Side-chain changes in a minibinder against a Desulfovibrio DUF262 protein

The site on this DUF262 domain-containing protein from Desulfovibrio sp. posed a problem of mixed chemistry. Acidic and basic side chains lay among hydrophobic ones across helices, strands and loops, so a binder had to cover nonpolar surface without stranding charged groups. The starting design was a 63-residue minibinder with two helices. All structures and binding effects described here were inferred by computation, and none was observed experimentally.

Target sequence: MRQWRGSWFHAQDRAYCLEQVLPRGFHRDLLPGERPLGAFVLPPFQRPSVWTVQQQVRLIESILDELPVPPYVVNKDLEDGYRYDRWLLDGQQRITAVLGFVNGEFPVRGLKFADVGKSDQAWFMNRPFHCLETELRDEMLLQDVYERLAYGGTPHQPPTCTVPGQGNTGSSTGRAAD

Starting binder sequence: MARRRIRRILSDIRDLADMGEFYASLIEDAGLDEEDIEEILELFLERAEVTIAQLREELRRLR

Structure prediction before any mutation:
């Protein structure tokens, strides 16, 4: 590509809600190294979840207060065997938090999800959670996207508790106190 | 009409059916009154309308 302006990356913004992350059947069996997370497939190169329960609770509280939730990034691959369909490229921590609450792993505002009234459960699952959908069929490109979203400039920083950098203190983590 | 776009539309229809199953599971609670049931159904219908509108937009772009 010799022009300064031009892009190989395309994603469609989908105005989804929290319900979209709940488990549902896959079009194929998962391969070695892949793991399910709700409706999605964690690629073999996906890093482990690192949020504490306290961070997960804080995300749910932000949803209840109707703060905007950064979109997650997922790949669609509806051709020949669905090889890269539903690969999750960004948003693992937020989705893990939502699933953890819905599955009763921790309470928020004194209630586990199952003890919340059914109308409020429906309301919660209808909260906005936008998705950026890609359509890639090249694993090297998928891994490149994942790595750039993990290390590249994200337009929005998630709400976090301030934690000094890990053993590589002084690396340019964007984790400032919010 | 691109085969990938057709498969995408059909995949979105399947997702809508799965969404309906979630809302149906909430309504099966024996402790709900009629007002609660209507509220849950209205929430689902709102999402279904958004989804259907998105699907029609995808179809229109194929023409």
């Amino acid at each position: 590509m010799r022009q300064w302006r031009g892009s190989w990356f395309h994603a469609q913004d989908r105005a989804y809600c929290l319900e979209q992350v709940l488990p549902r059947g896959f079009h194929r069996d998962l391969l070695p190294g892949e793991r399910p997370l709700g409706a999605f497939v964690l690629p073999p190169f996906q890093r482990p979840s690192v949020w504490t329960v306290q961070q997960q609770v804080r995300l749910i509280e932000s949803i209840l207060d109707e703060l905007p939730v950064p979109p997650y990034v997922v790949n669609k691959d509806l051709e020949d065997g669905y090889r890269y369909d539903r690969w999750l490229l960004d948003g693992q921590q937020r989705i893990t938090a939502v699933l953890g609450f819905v599955n009763g792993e921790f309470p928020v505002r004194g209630l586990k999800f199952a003890d919340v009234g059914k109308s409020d459960q429906a309301w919660f699952m209808n909260r906005p959670f936008h998705c950026l959908e890609t359509e890639l069929r090249d694993e090297m490109l998928l891994q490149d996207v994942y790595e750039r979203l993990a290390y590249g400039g994200t337009p929005h920083q998630p709400p976090t508790c301030t934690v000094p950098g890990q053993g590589n203190t002084g690396s340019s983590t964007g984790r400032a106190a919010d | 009409m691109a085969r990938r776009r057709i498969r995408r539309i059909l995949s979105d229809i399947r997702d809508l059916a799965d969404m309906g199953e979630f809302y149906a599971s909430l309504i099966e609670d024996a402790g709900l009154d009629e007002e609660d049931i209507e509220e849950i159904l209205e929430l689902f219908l709102e999402r279904a309308e958004v989804t259907i509108a998105q699907l029609r937009e995808e179809l229109r772009r194929l023409r």

Each mutant was made from and compared with the template, meaning the best design up to that point. Mutated positions always refer to the binder.

The first mutant, L to F at position 43 in helix 2, scored about level with the template and was not retained. Like leucine, the phenylalanine packed against target A122, W123 and N126. The patch apparently had room for a ring but offered it no new partner.

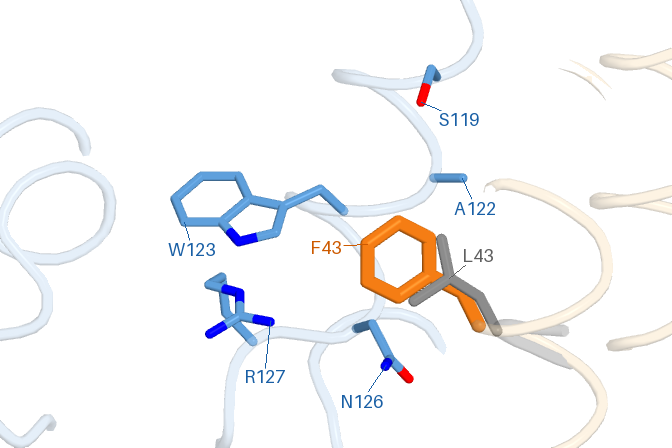
L to F at position 43, with the old side chain in gray, the new one in orange, and target residues including A122, W123 and N126 in blue. Throughout, dashed lines are the polar contacts of just the one model drawn; the discussion ignores those that don't recur across predictions.

Changing I to L at position 40 in helix 2 gave a far poorer predicted binder. The isoleucine had rested on target K118, S119 and A122, whereas the mutant could not be placed reliably on the target. Because these side chains are isomers, the loss suggested that shape mattered here beyond hydrophobicity.

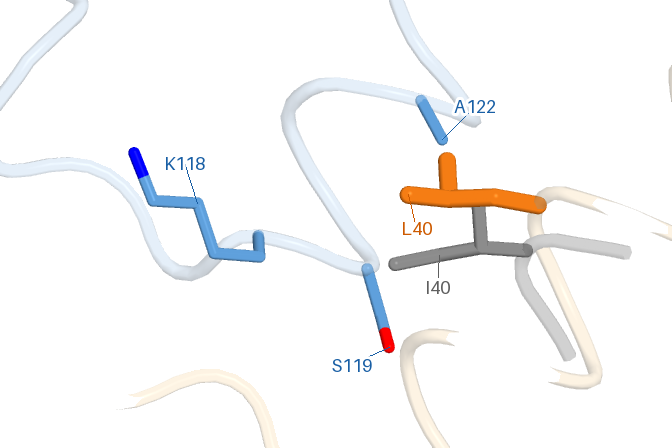
I to L at position 40, beside target K118, S119 and A122.

With R to V at position 8 in helix 1, the mutant scored below the template. The arginine had formed salt bridges with target E133 and E135, despite lying near the like charge of target R14. The binding arrangement of the mutant was uncertain, but valine was probably too short to reach this surface.

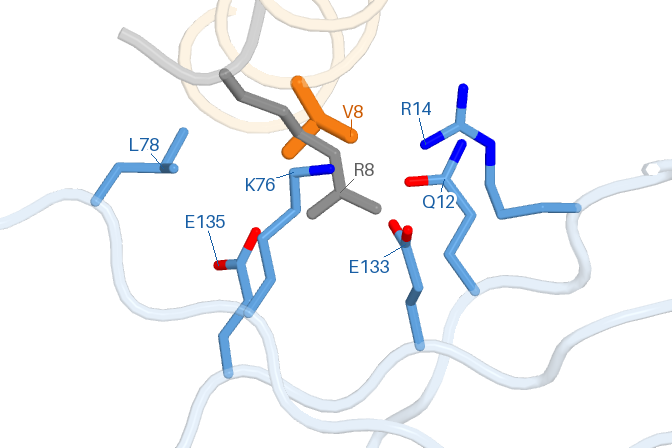
R to V at position 8, near target R14, L78, E133 and E135.

Pairing L to F at position 43 with R to Y at position 61, both in helix 2, left predicted binding essentially unchanged, and neither was kept. Binder F43 again occupied the leucine's patch. At position 61, arginine had only grazed target Q12 and tyrosine found no lasting partner, consistent with a location at the edge of the interface.

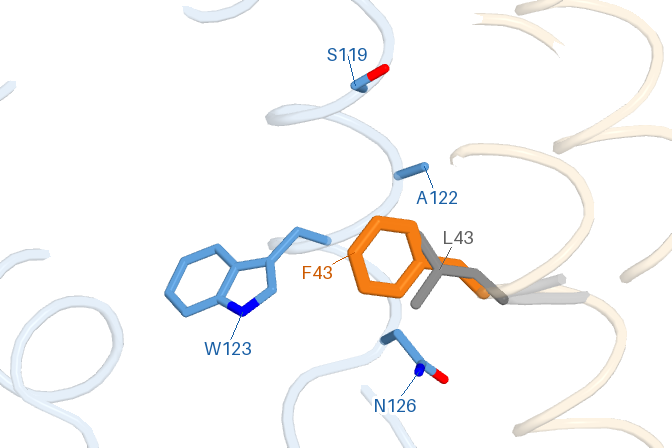
L to F at position 43, with target S119, A122, W123 and N126.

The combination of D to Y at position 18 and M to S at position 19, in helix 1, was a better predicted binder and became the template. Position 18 exchanged a salt bridge with target R24 for packing against it. At position 19, methionine's packing on target E19 gave way to hydrogen bonds with target E19 and R24. An aromatic ring can lie along an arginine, and a small hydroxyl suits charged neighbors, but the contributions of the two mutations were not separated.

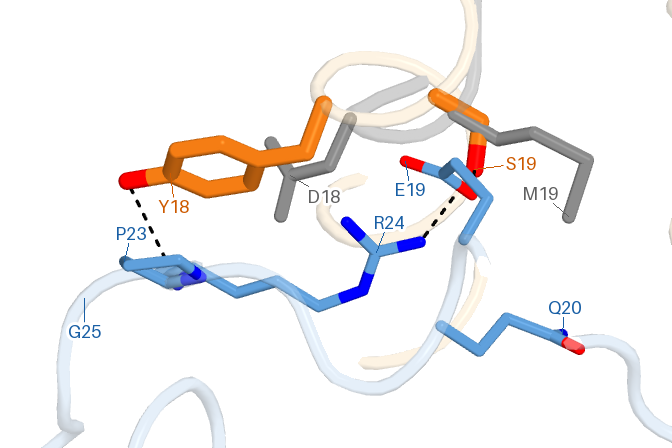
D to Y at position 18 and M to S at position 19, near target E19, Q20 and R24.

A mutant carrying R to Y at position 8 and R to K at position 47, in helix 2, scored on a par with the template, which stayed in place. Binder Y8 gave up a salt bridge with target E135 and packed on target K76, L78 and E135. Binder K47 preserved the arginine's contact with target C17 and its salt bridge with target E19. Packing may have compensated for lost charge at position 8, although opposing effects of the two mutations could not be excluded.

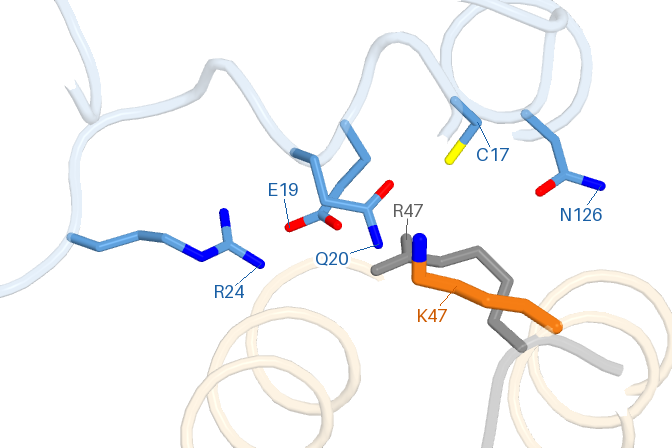
R to K at position 47, among target C17, E19, Q20 and R24.

The mutation Y to F at position 23 in helix 1 produced a poorer predicted binder. Tyrosine had packed on target A122, and phenylalanine additionally touched target C17, E19, M125 and N126. Elsewhere, binder S19 lost its hydrogen bond to target R24, and binder L26 lost contact with target Q121. The ring may have settled differently at its neighbors' expense; its wider contacts did not themselves explain the decline.

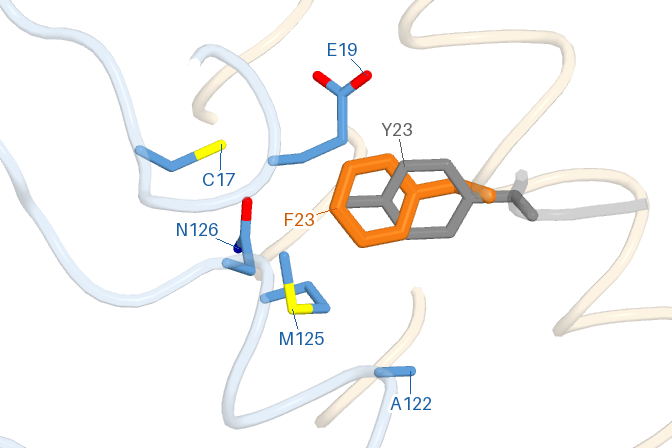
Y to F at position 23, with target C17, E19, A122, M125 and N126.

Together, Y to N at position 18, S to H at position 19 and L to H at position 43 scored far below the template. No dependable model of the complex emerged. The original residues had engaged target R24, E19, A122 and N126, and replacing two packing groups with more polar ones while enlarging the serine could have disturbed several areas at once.

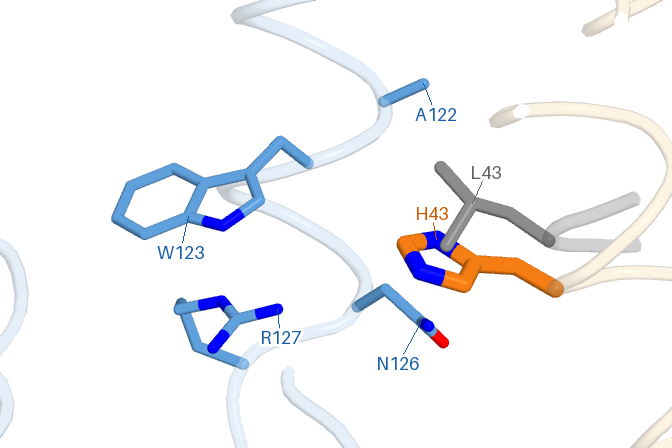
L to H at position 43, with the mutant overlaid on the earlier design's pose near target A122, W123 and N126.

Changing Q to Y at position 54 in helix 2 gave a far better predicted binder, which became the template. Glutamine had scarcely reached target R14. Tyrosine packed on target R14 and Y16 and hydrogen-bonded to the backbone of target A15, while binder R8 gained a hydrogen bond to target Y16. This single mutation probably succeeded by supplying both a broad ring and a polar tip at an underused part of the site.

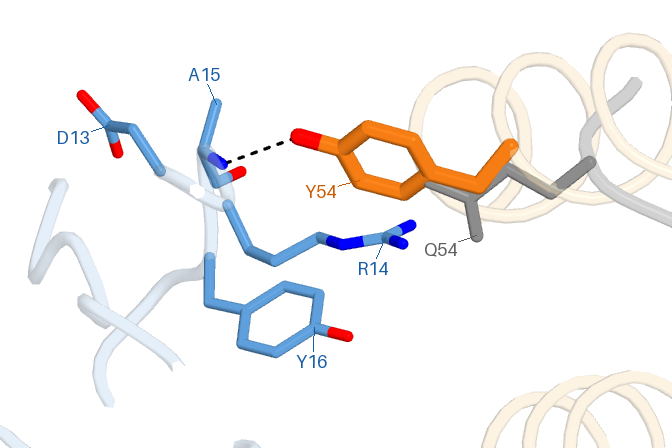
Q to Y at position 54, beside target R14, A15 and Y16.

The mutant with S to K at position 19, D to W at position 29 and D to T at position 36 scored far below the template. Binder K19 formed a salt bridge with target E19 but brought positive charge near target R24, formerly a hydrogen-bond partner. At the end of helix 1, binder W29 lost the aspartate's contact with target K118, and in helix 2, binder T36 packed on target S119 instead of hydrogen-bonding to it. Any of these changes could have contributed.

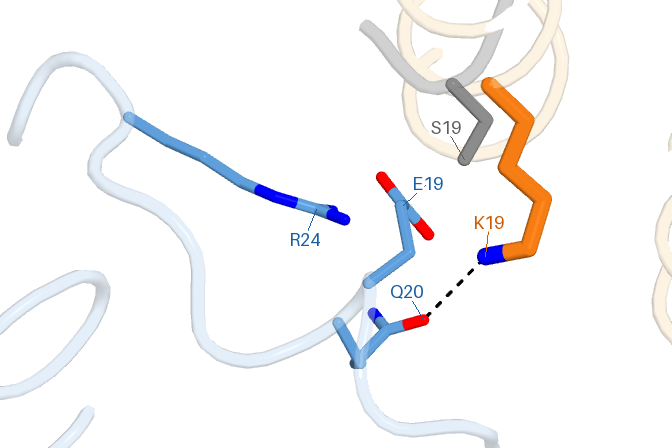
S to K at position 19, near target E19, Q20 and R24.

Combining R to Y at position 8 with Y to W at position 23 yielded a far poorer predicted binder. Binder Y8 packed on target K76, L78 and E135 but lacked the arginine's bonds to target Y16 and E133. Binder W23 extended beyond target A122 to E19 and N126, and binder L26 again lost target Q121. The earlier tolerance of Y8 cast suspicion on the bulky tryptophan, but that result came from a template in which binder R8 did not yet bond to target Y16.

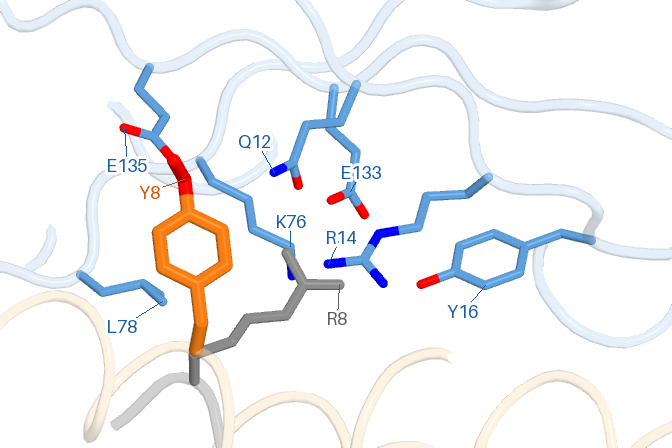
R to Y at position 8, with target Y16, K76, L78, E133 and E135.

A mutant with E to V at position 34, R to Q at position 47 and L to I at position 55, all in helix 2, scored above the template and replaced it. Binder Q47 kept the arginine's packing on target C17 and added a hydrogen bond to target E19. Positions 34 and 55 made no persistent target contact before or after. A neutral amide may have suited a region containing both charges, though indirect effects of the other mutations remained possible.

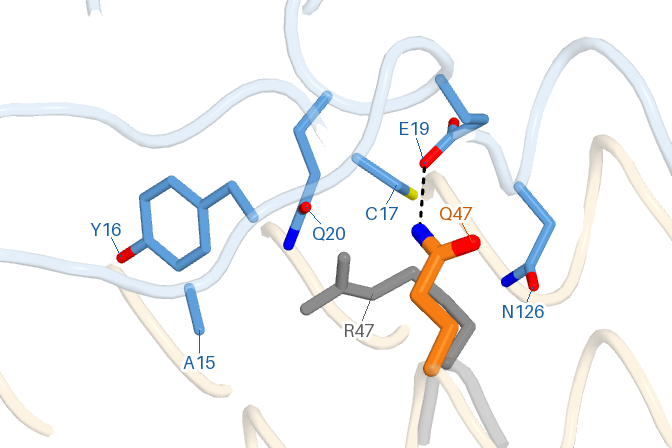
R to Q at position 47, near target C17, E19 and Q20.

With D to T at position 15 in helix 1, the design was a far poorer predicted binder. The aspartate had made a hydrogen bond to target Q20 and a salt bridge with target R24, whereas threonine only packed on target Y16. Binder R3 also lost its salt bridge with target D80. The carboxylate therefore seemed to help hold helix 1 in position.

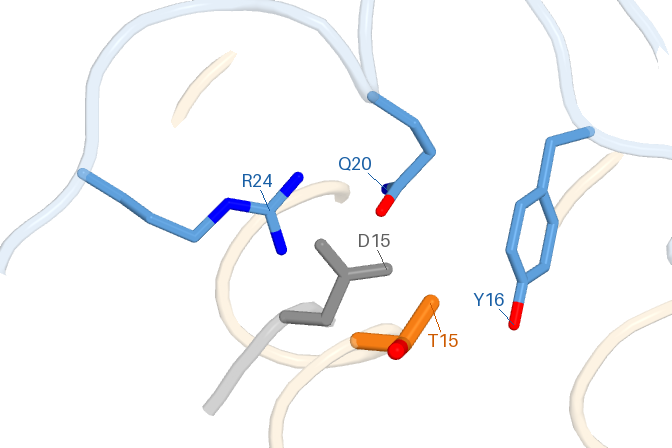
D to T at position 15, with target Y16, Q20 and R24.

The pair D to V at position 36 and Y to Q at position 54 scored below the template. Valine could pack on target S119 but could not hydrogen-bond to it as aspartate had. Binder Q54 still touched target R14 and Y16, and bonded to the latter, but lost the bond to the target A15 backbone. The decline agreed with the earlier benefit of tyrosine, although position 36 may have shared the cost.

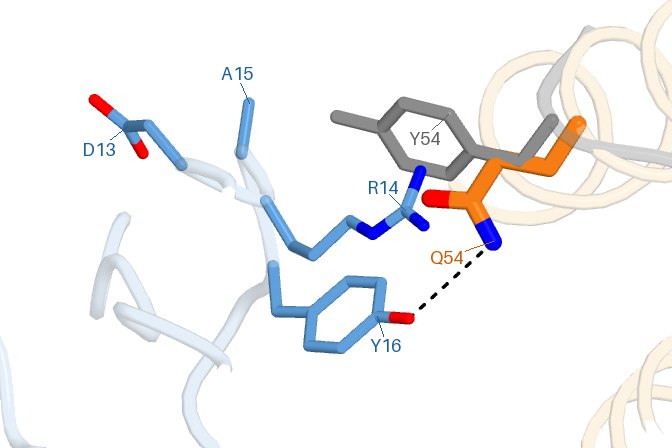
Y to Q at position 54, beside target R14, A15 and Y16.

Introducing R to I at position 3 and L to K at position 26 in helix 1, with E to F at position 58 in helix 2, gave a poorer predicted binder. Positions 3 and 58 lost their salt bridges with target D80 and R14, respectively. Binder K26 hydrogen-bonded to target Q121 but gave up leucine's packing on target A122 and approached the like charge of target K118. Each mutation plausibly worsened the charge match.

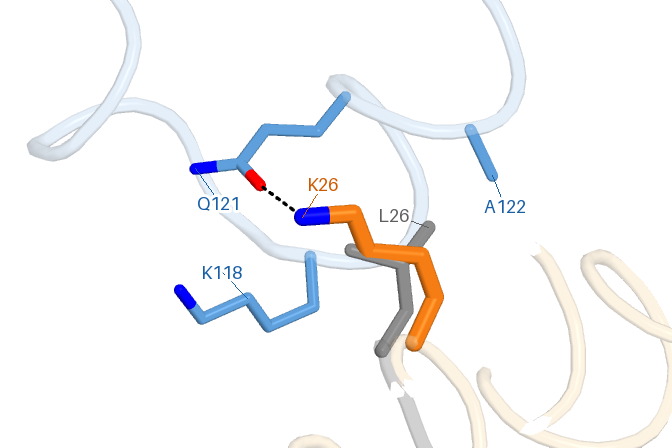
L to K at position 26, near target K118, Q121 and A122.

The mutant combining D to G at position 15, I to Y at position 40 and Q to F at position 47 scored far below the template. Its placement on the target was too uncertain to assign contacts. It lacked the polar groups that had engaged target Q20, R24 and E19, and it put a large ring where isoleucine had met target A122. Positions 15 and 40 had each been sensitive alone, so little could be concluded about binder F47.

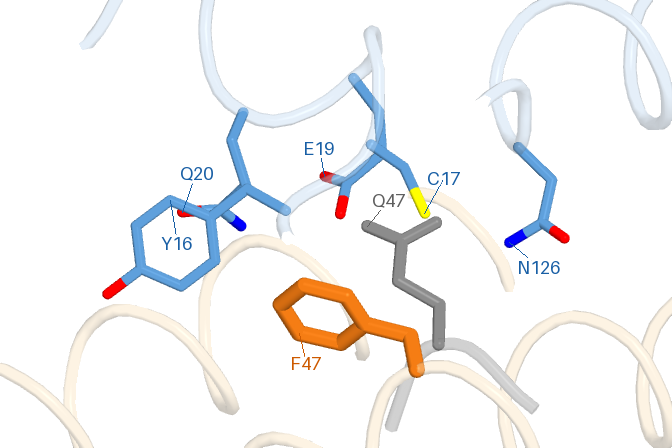
Q to F at position 47, with target C17, E19 and Q20.

Making Y to D at position 18, Q to R at position 47 and Y to E at position 54 resulted in a poorer predicted binder. Binder D18 and E54 formed salt bridges with target R24 and R14, respectively, but the tyrosines' bonds to the target backbone were lost, as was packing on target Y16. Binder R47 traded the hydrogen bond to target E19 for one to the target A15 backbone. Taken together, the new ion pairs apparently did not repay these losses.

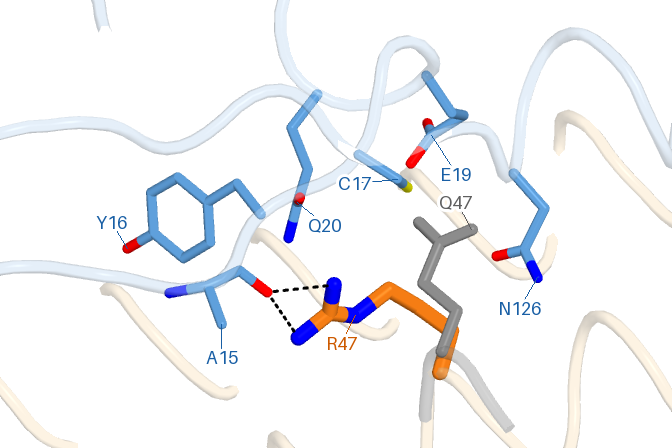
Q to R at position 47, near target A15, C17 and E19.

The best design overall was thus the last template, which carried Y18, S19, V34, Q47, Y54 and I55. It was a far better predicted binder than the starting design, and its interface was modelled with confidence.

Final binder sequence: MARRRIRRILSDIRDLAYSGEFYASLIEDAGLDVEDIEEILELFLEQAEVTIAYIREELRRLR

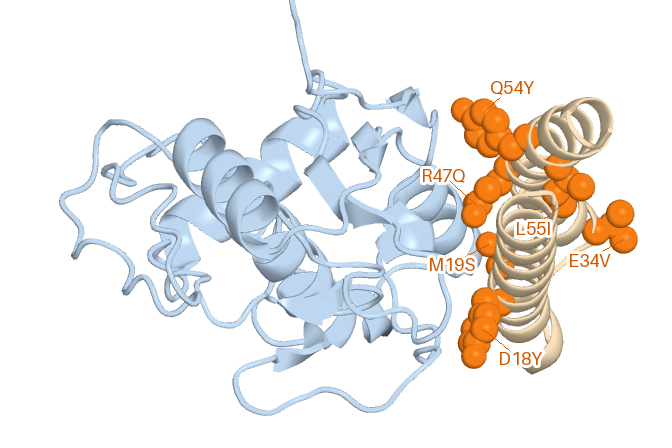
The final complex, with the target in pale blue, the binder in pale orange, and side chains that differ from the start as orange spheres.

The predictions favored a binder that combined close packing with polar groups matched to their neighbors. The clearest single-mutation evidence supported tyrosine at position 54 against target R14, A15 and Y16, aspartate at 15 facing target Q20 and R24, and isoleucine at 40 on target K118, S119 and A122. Position 23 preferred tyrosine, position 43 accepted leucine or phenylalanine, and position 8 did better with arginine than with valine near target E133.

Evidence from combined mutations favored tyrosine at 18, serine at 19 and glutamine at 47 around target E19 and R24, along with retaining binder R3, L26, D36 and E58. The predictions argued against reshaping position 40 or removing the carboxylate at 15 and, less directly, against placing lysine near target R24 or K118 or trading the interface tyrosines for acids merely to gain salt bridges.